Biochemist: Which surface of the target does the binder cover?

Structural biologist: Mainly a face of beta strands on osmotically inducible protein OsmC, from an unclassified Chloroflexota bacterium. Every structure and outcome here is a computed view of the interface, not a laboratory measurement.

Biochemist: The binder is a nanobody, numbered sequentially rather than by an antibody scheme.

The target sequence is: MGPVTVRWVEGTMQLASDSNGTSIVIGWSPDPEHRWAGVKASDLLLISAAACAAHDVIEILRKKREPLIKLKVICSGEQQPDPPYTFTHIHLHYMAKGAVKPRSLERAIDLSENNYCSVISTLRPGVPITSDYEIVE

The starting nanobody is: QVQLQESGGGLVQPGGSLRLSCAASGFISKNYPMRWYRQAPGEEREFVAFISSSGSRTNYADSVKGRFTISRDNGKNTLYLQMNSLKPEDTAVYFCVALDEKKGFSWGQGTQVTVSS

The predicted pose of the binder on its target:
């Protein structure tokens, strides 16, 4: 898929564009009087995993006609303390709102993480990935 | 950021019981999903137990299922781990862990559990 582009703008600022032409800012402002922050580059790895997994879970629950109202995925990475700060563990915590059956959510997560999510399947050989969930009605 | 302090560790004989506590303090914006992890000497940290924000859902590692019980008291901002039928293999430093959706994982300092005759 892709291509994607990343273009240096100035200082630490970069402009990234995906294959659809949508852009995001990467970097941060060093000026304390005019603070801004774009996306942290290493967070894009975690965002891609979370978004990929979320898409699968939403679609699977929709096909099962589960009444999902909201879904949030908190994806955290543990890293080595020194450069290159390699990810040593990635964890996904799913928070679902609605009268969703626990077994349906468990199955959706399992299908996504083990069968459908291209990002998780690509990352798993190199980093342990774990998950859990909760449901709020 | 939330601050976590474990207590209740100690030396116990095989077959005995211990109850670990984890007090949350500092900036607490909501009830967090919470976990217990443990680390034996020379080994990587391993998952022990999970409890949801409300306490309504729990999950356990296979090695402790049936022997350990995770619980929480959200009124006191305290997490518990009841450990029964302890085995020498349960010897480790036990950590409580909170997941904040904005700040990520917050780890406690750990409490030593030693199971030995």
């Amino acid at each position: 898929m892709g291509p994607v582009t990343v273009r240096w703008v100035e200082g630490t600022m970069q402009l990234a564009s995906d294959s659809n032409g949508t852009s995001i800012v990467i970097g941060w402002s060093p000026d304390p009087e005019h603070r801004w922050a774009g996306v942290k580059a290493s967070d894009l790895l975690l965002i891609s995993a979370a978004a990929c997994a979320a898409h699968d879970v939403i679609e699977i629950l929709r096909k099962k006609r589960e009444p999902l109202i909201k879904l949030k995925v908190i994806c955290s990475g543990e890293q080595q303390p020194d450069p290159p700060y390699t990810f040593t563990h990635i964890h996904l915590h799913y928070m679902a709102k609605g009268a969703v059956k626990p077994r349906s959510l468990e199955r959706a997560i399992d299908l996504s993480e083990n069968n459908y999510c291209s990002v998780i399947s690509t990352l798993r050989p190199g980093v342990p990935i774990t998950s859990d969930y909760e449901i709020v009605e | 950021q939330v601050q976590l302090q474990e207590s209740g560790g100690g030396l116990v004989q095989p077959g005995g019981s211990l109850r670990l506590s984890c007090a949350a303090s500092g900036f607490i914006s909501k009830n967090y999903p919470m976990r217990w992890y443990r680390q034996a000497p020379g080994e990587e940290r391993e998952f022990v137990a999970f409890i949801s924000s409300s306490g309504s859902r729990t999950n356990y590692a296979d090695s402790v299922k049936g022997r350990f019980t995770i619980s929480r008291d959200n009124g006191k901002n305290t997490l518990y781990l009841q450990m029964n039928s302890l085995k020498p293999e349960d010897t480790a430093v036990y950590f409580c862990v909170a997941l904040d959706e904005k700040k990520g994982f917050s780890w406690g300092q750990g409490t030593q559990v030693t199971v030995s005759s």

Each design alters the template, the best nanobody so far, and is compared with it. First, S to G at position 53: predicted gain, loss, or wash?

Structural biologist: A large loss. This CDR2 serine hydrogen-bonds to target E134 through both backbone and side chain. Glycine lacks the hydroxyl and loosens the loop, which may be why the model finds no convincing pose.

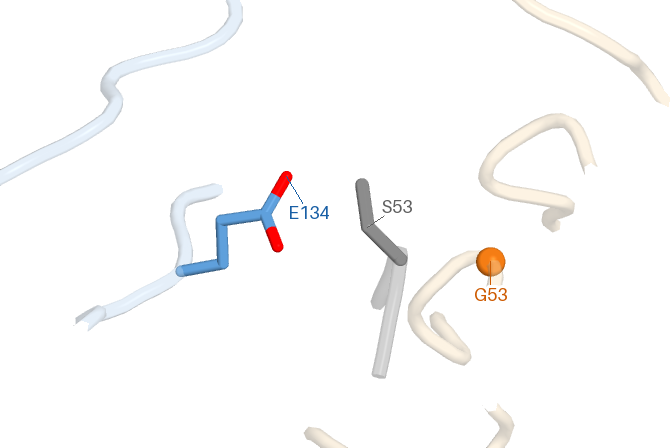
S to G at position 53 beside target E134, with the old side chain gray, the new one orange and target residues blue. Only one of the repeated predictions is pictured each time, with dashes for its possible hydrogen bonds; the description keeps to bonds found in a majority of the models.

Biochemist: Does S to N at position 52 improve predicted binding, or is it a liability?

Structural biologist: It's a serious liability. S52, also in CDR2, rests against target E134. With asparagine the placement becomes uncertain, suggesting too little room for a larger side chain.

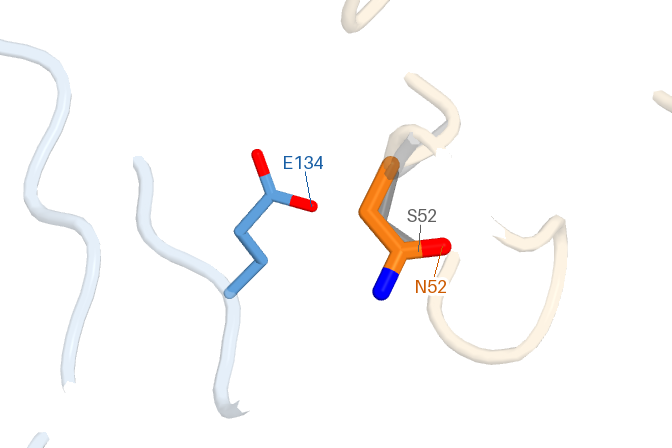
S to N at position 52, laid onto the template's pose, with target E134.

Biochemist: Is predicted binding lost with R to K at position 57?

Structural biologist: Yes, it declines. This CDR2 arginine lies against target Y133, and the lysine design has no reliable pose. Lysine keeps the charge, so the flat guanidinium group may be what matters.

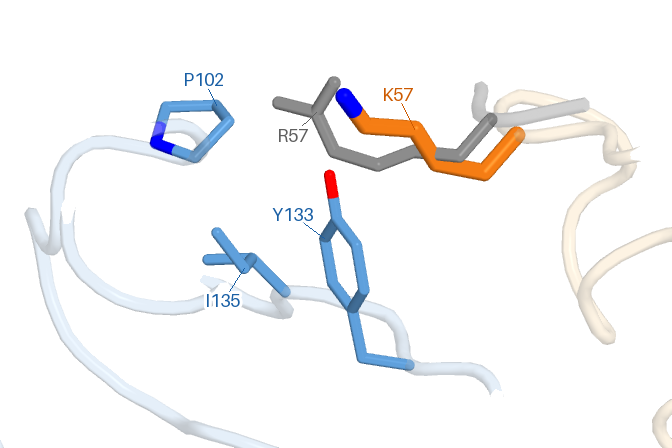
R to K at position 57, with target P102, Y133 and I135.

Biochemist: Sort F to S at position 50: stronger predicted binder, weaker, or no change?

Structural biologist: Much weaker. The CDR2 ring covers target H93 and D132. Serine probably leaves that patch unfilled, and no trustworthy complex emerges.

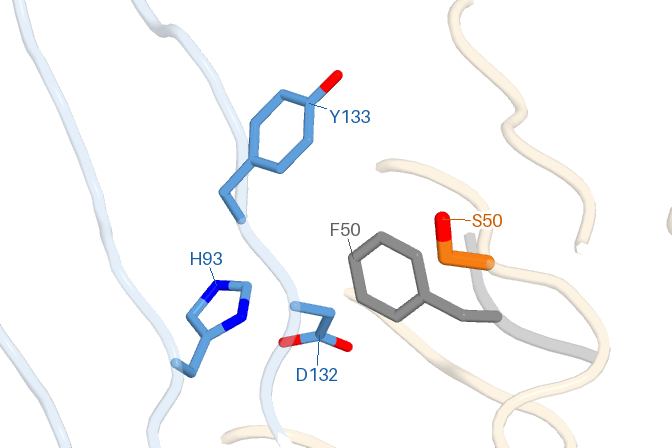
F to S at position 50, with target H93, D132 and Y133.

Biochemist: True or false: S to G at position 52 would favor binding in the model.

Structural biologist: True, and it becomes the template. Glycine only grazes target E134, but the nanobody's R57 now settles against that glutamate. Together with the asparagine result, this suggests that less bulk here lets neighbors fit better.

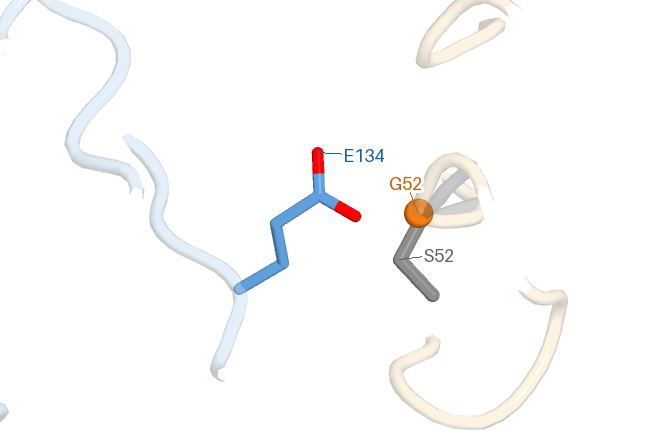
S to G at position 52, with target E134.

Biochemist: Judge P to G at position 33: does predicted binding drop?

Structural biologist: Yes, steeply. This CDR1 proline sits against target H93. Glycine removes both the contacting ring and its backbone restraint, and either loss could explain why the pose is unresolved.

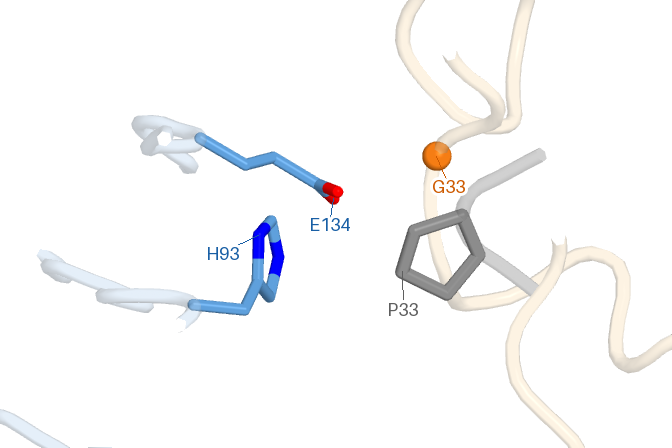
P to G at position 33, with target H93 and E134.

Biochemist: A quick check on R to F at position 57: gain, loss, or wash?

Structural biologist: A predicted loss. In this template, the arginine forms a salt bridge with target E106 and a hydrogen bond to Y133. Phenylalanine keeps the packing against Y133 and E134 but makes neither polar link, the likely cost. Meanwhile, the nanobody's F50 reaches E134, and its R35 switches its hydrogen bond from target H91 to H93.

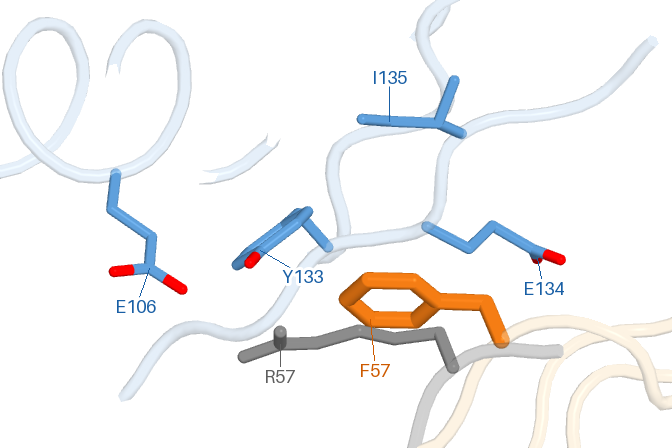
R to F at position 57, with target E106, Y133, E134 and I135.

Biochemist: Is F to L at position 105 an improvement or a liability?

Structural biologist: A major liability, the model says. This CDR3 ring lies over target S76 and H91. Leucine is smaller and not flat, so it may fill that space poorly in this template; its design has no dependable pose.

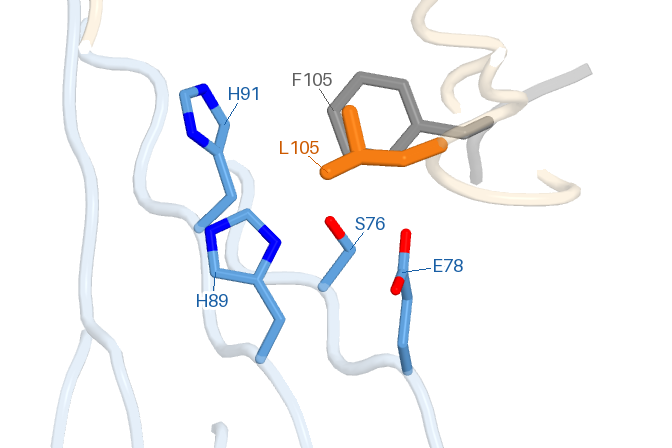
F to L at position 105, with target S76, E78, H89 and H91.

Biochemist: Do we lose binding with N to D at position 31?

Structural biologist: No, it's predicted to be preserved. Neither residue at this CDR1 position keeps contact with the target, so the added charge seems to matter little. The template stays.

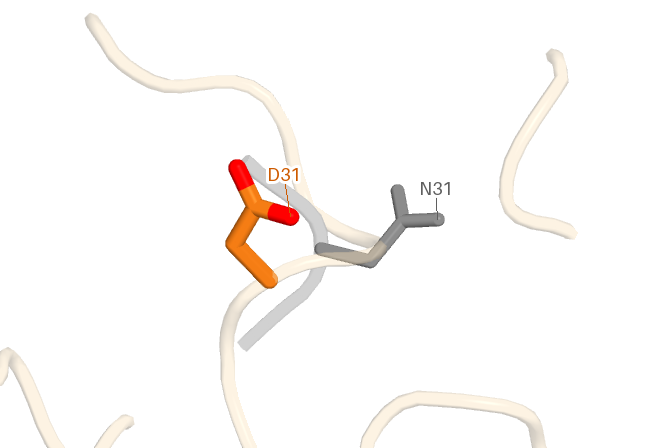
N to D at position 31, with no target residue near enough to draw.

Biochemist: Sort P to G at position 33 together with F to L at position 105: stronger, weaker, or unchanged?

Structural biologist: A stronger predicted binder, and the new template, although each substitution alone was very damaging. The pose shifts. G33 gives up target H93, while L105 keeps H91 but no longer lies against S76. The nanobody's Y32 now hydrogen-bonds to target K72 and nestles against I74 and M95.

That apparently outweighs losing the contact between nanobody F50 and target D132, along with hydrogen bonds from nanobody R35 to target H91 and from the S53 backbone to target E134. The benefit belongs to the pair, which perhaps permits a seating that neither allows alone.

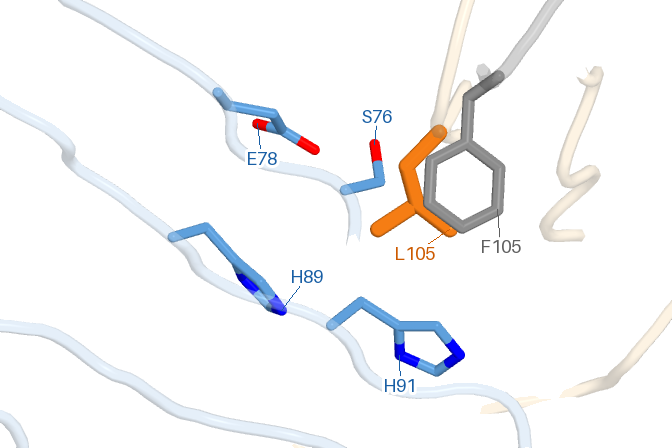
F to L at position 105, with target S76, E78, H89 and H91.

Biochemist: True or false: G to E at position 104 would favor binding.

Structural biologist: False; it is predicted to disfavor binding heavily. This CDR3 glycine just brushes target S76. Glutamate leaves the docking uncertain, possibly by crowding the strand or straining the loop.

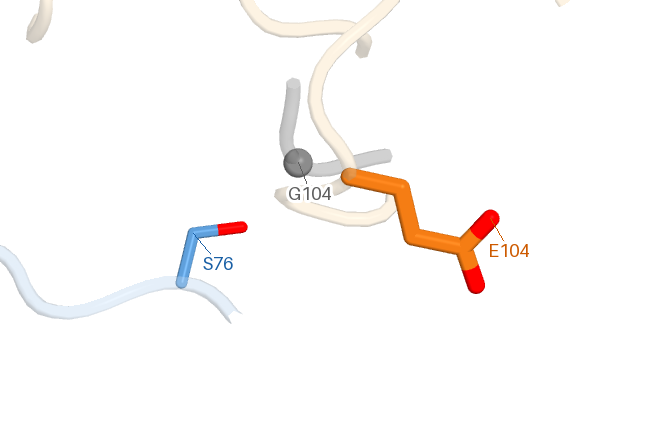
G to E at position 104, laid onto the template's pose, with target S76.

Biochemist: With N to F at position 59, does binding drop?

Structural biologist: Yes, the prediction drops sharply. This CDR2 asparagine touches target Y133 and hydrogen-bonds to its backbone. Phenylalanine contacts Y133 and E106 but cannot make that bond, and the nanobody's R57 loses its salt bridge to target E134 and its contact with V136. The added bulk seems a poor trade for those links.

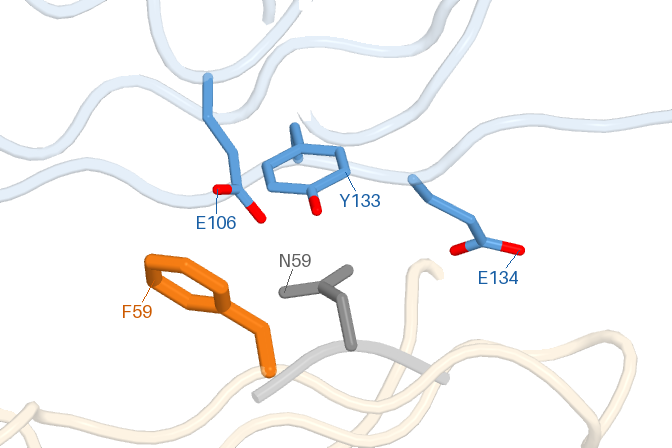
N to F at position 59, with target E106, Y133 and E134.

Biochemist: K to Y at position 30: gain, loss, or wash?

Structural biologist: A wash in the model, so the template stands. The CDR1 lysine sits near target K72, a like charge. Tyrosine removes that pairing without making a lasting contact, and the nanobody's Y37 picks up target H91. Any repulsion was presumably mild.

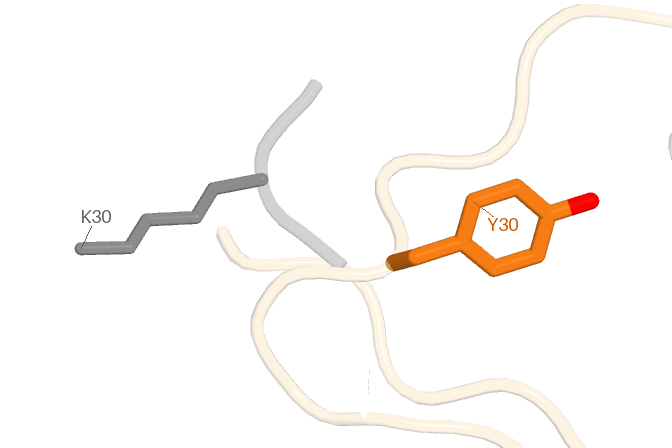
K to Y at position 30, with the old binder laid onto the new pose and no target residue near enough to draw.

Biochemist: Does F to H at position 50 help predicted binding, or hurt it?

Structural biologist: It hurts badly. F50 now rests on target H93 and E134, and histidine yields no credible pose. Since serine also fared poorly, the position appears to need a large nonpolar side chain, not just any ring.

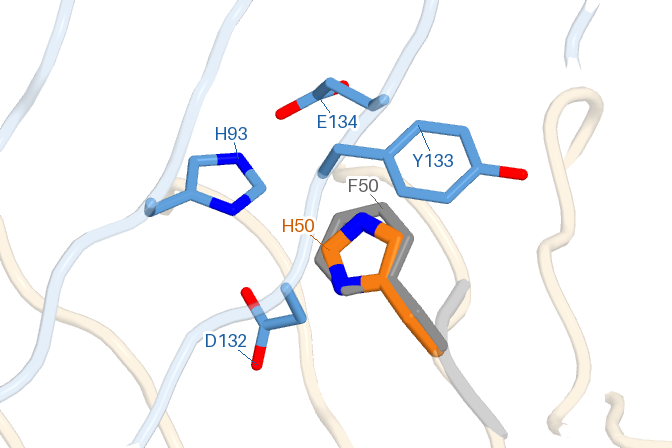
F to H at position 50, laid onto the template's pose, with target H93, D132, Y133 and E134.

Biochemist: Is binding lost with G to R at position 104?

Structural biologist: Yes, predicted binding declines severely, and glycine's light touch on target S76 gives way to an undefined pose. Both charges have now fared badly, pointing to size or backbone geometry as the problem.

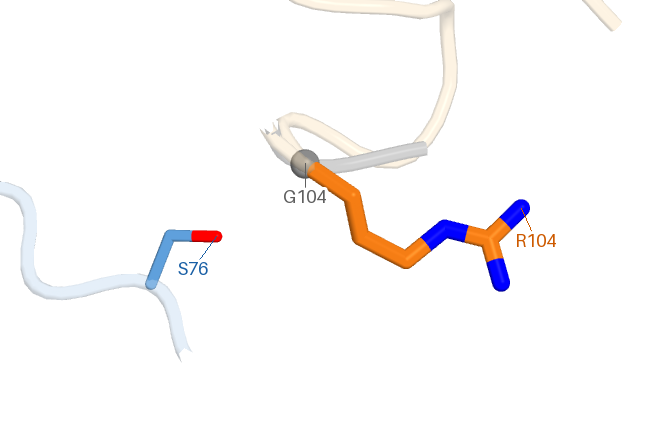
G to R at position 104, laid onto the template's pose, with target S76.

Biochemist: Which bin for Y to M at position 32 with L to V at position 99: stronger, weaker, or no change?

Structural biologist: Weaker, as predicted here. Methionine loses the tyrosine's hold on target K72, I74 and M95. In CDR3, leucine leaned on target I74 and H93, whereas the shorter valine only skims I74, S76 and H91. New contacts, including a salt bridge from nanobody E101 to target K72, don't appear to compensate. Both substitutions thin the cover over I74, so neither can be blamed alone.

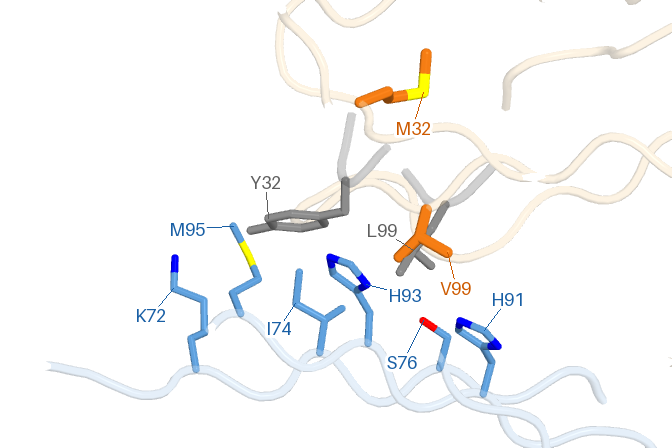
L to V at position 99 and Y to M at position 32, with target K72, I74, S76, H91, H93 and M95.

Biochemist: True or false: on the current template, R to F at position 57 would favor binding.

Structural biologist: True in the model, so it is carried forward. Here the arginine pairs with target E134 and touches V136. Phenylalanine trades that salt bridge for packing across Y133, E134 and I135, while the nanobody's N59 moves its hydrogen bond from the backbone of Y133 to the side chain. This substitution hurt earlier, so the shifted pose plausibly suits the ring better.

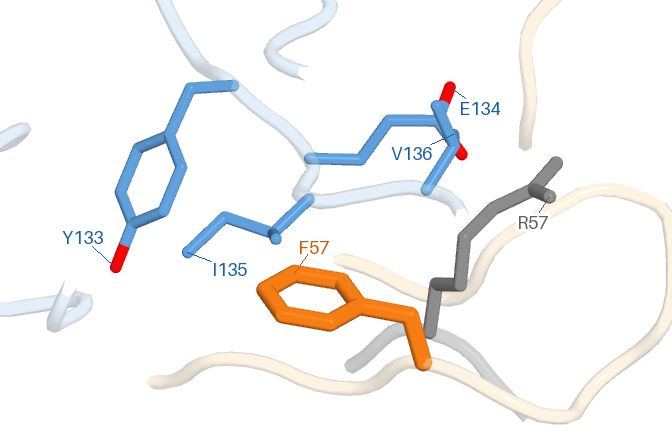
R to F at position 57, with target Y133, E134, I135 and V136.

Biochemist: Which design is best overall?

Structural biologist: That last one, carrying G33, G52, F57 and L105. It has a confidently modelled interface and is predicted to bind far better than the start.

Its sequence is: QVQLQESGGGLVQPGGSLRLSCAASGFISKNYGMRWYRQAPGEEREFVAFIGSSGSFTNYADSVKGRFTISRDNGKNTLYLQMNSLKPEDTAVYFCVALDEKKGLSWGQGTQVTVSS

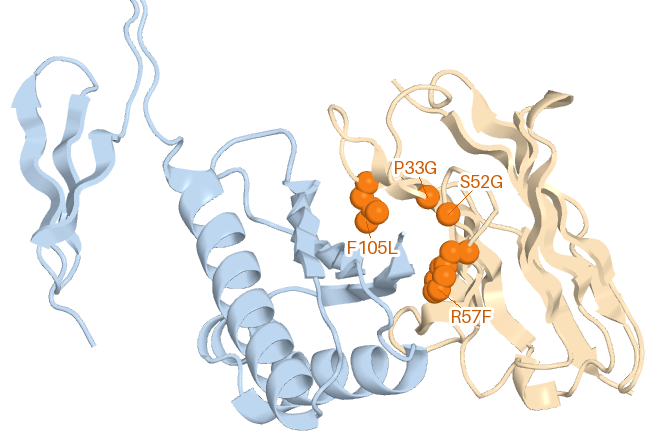
The whole final complex, with the target pale blue, the nanobody pale orange and side chains that differ from the start as orange spheres.

Biochemist: So what does this target want from a binder?

Structural biologist: The predictions favor broad nonpolar cover over its strands: nanobody Y32 and L99 around target I74, F50 over H93 and E134, L105 on H91, and F57 along Y133 to I135. Polar partners complete the fit, with nanobody Y32 bonding to target K72, R35 to H93 and D132, and N59 to Y133. The framework joins in, untested by substitution: Y37 and F47 meet target D132, D62 pairs with R103, and W107 bonds to E78.

They also favor glycine at nanobody positions 52 and 104, and keeping S53, though that was tested only in the starting pose. Positions 30 and 31 seem tolerant. They disfavor polar residues at 50, a bulky ring at 59, and trimming 32 and 99 together. Context matters, too: G33 and L105 help only as a pair, and F57 only after the pose has shifted.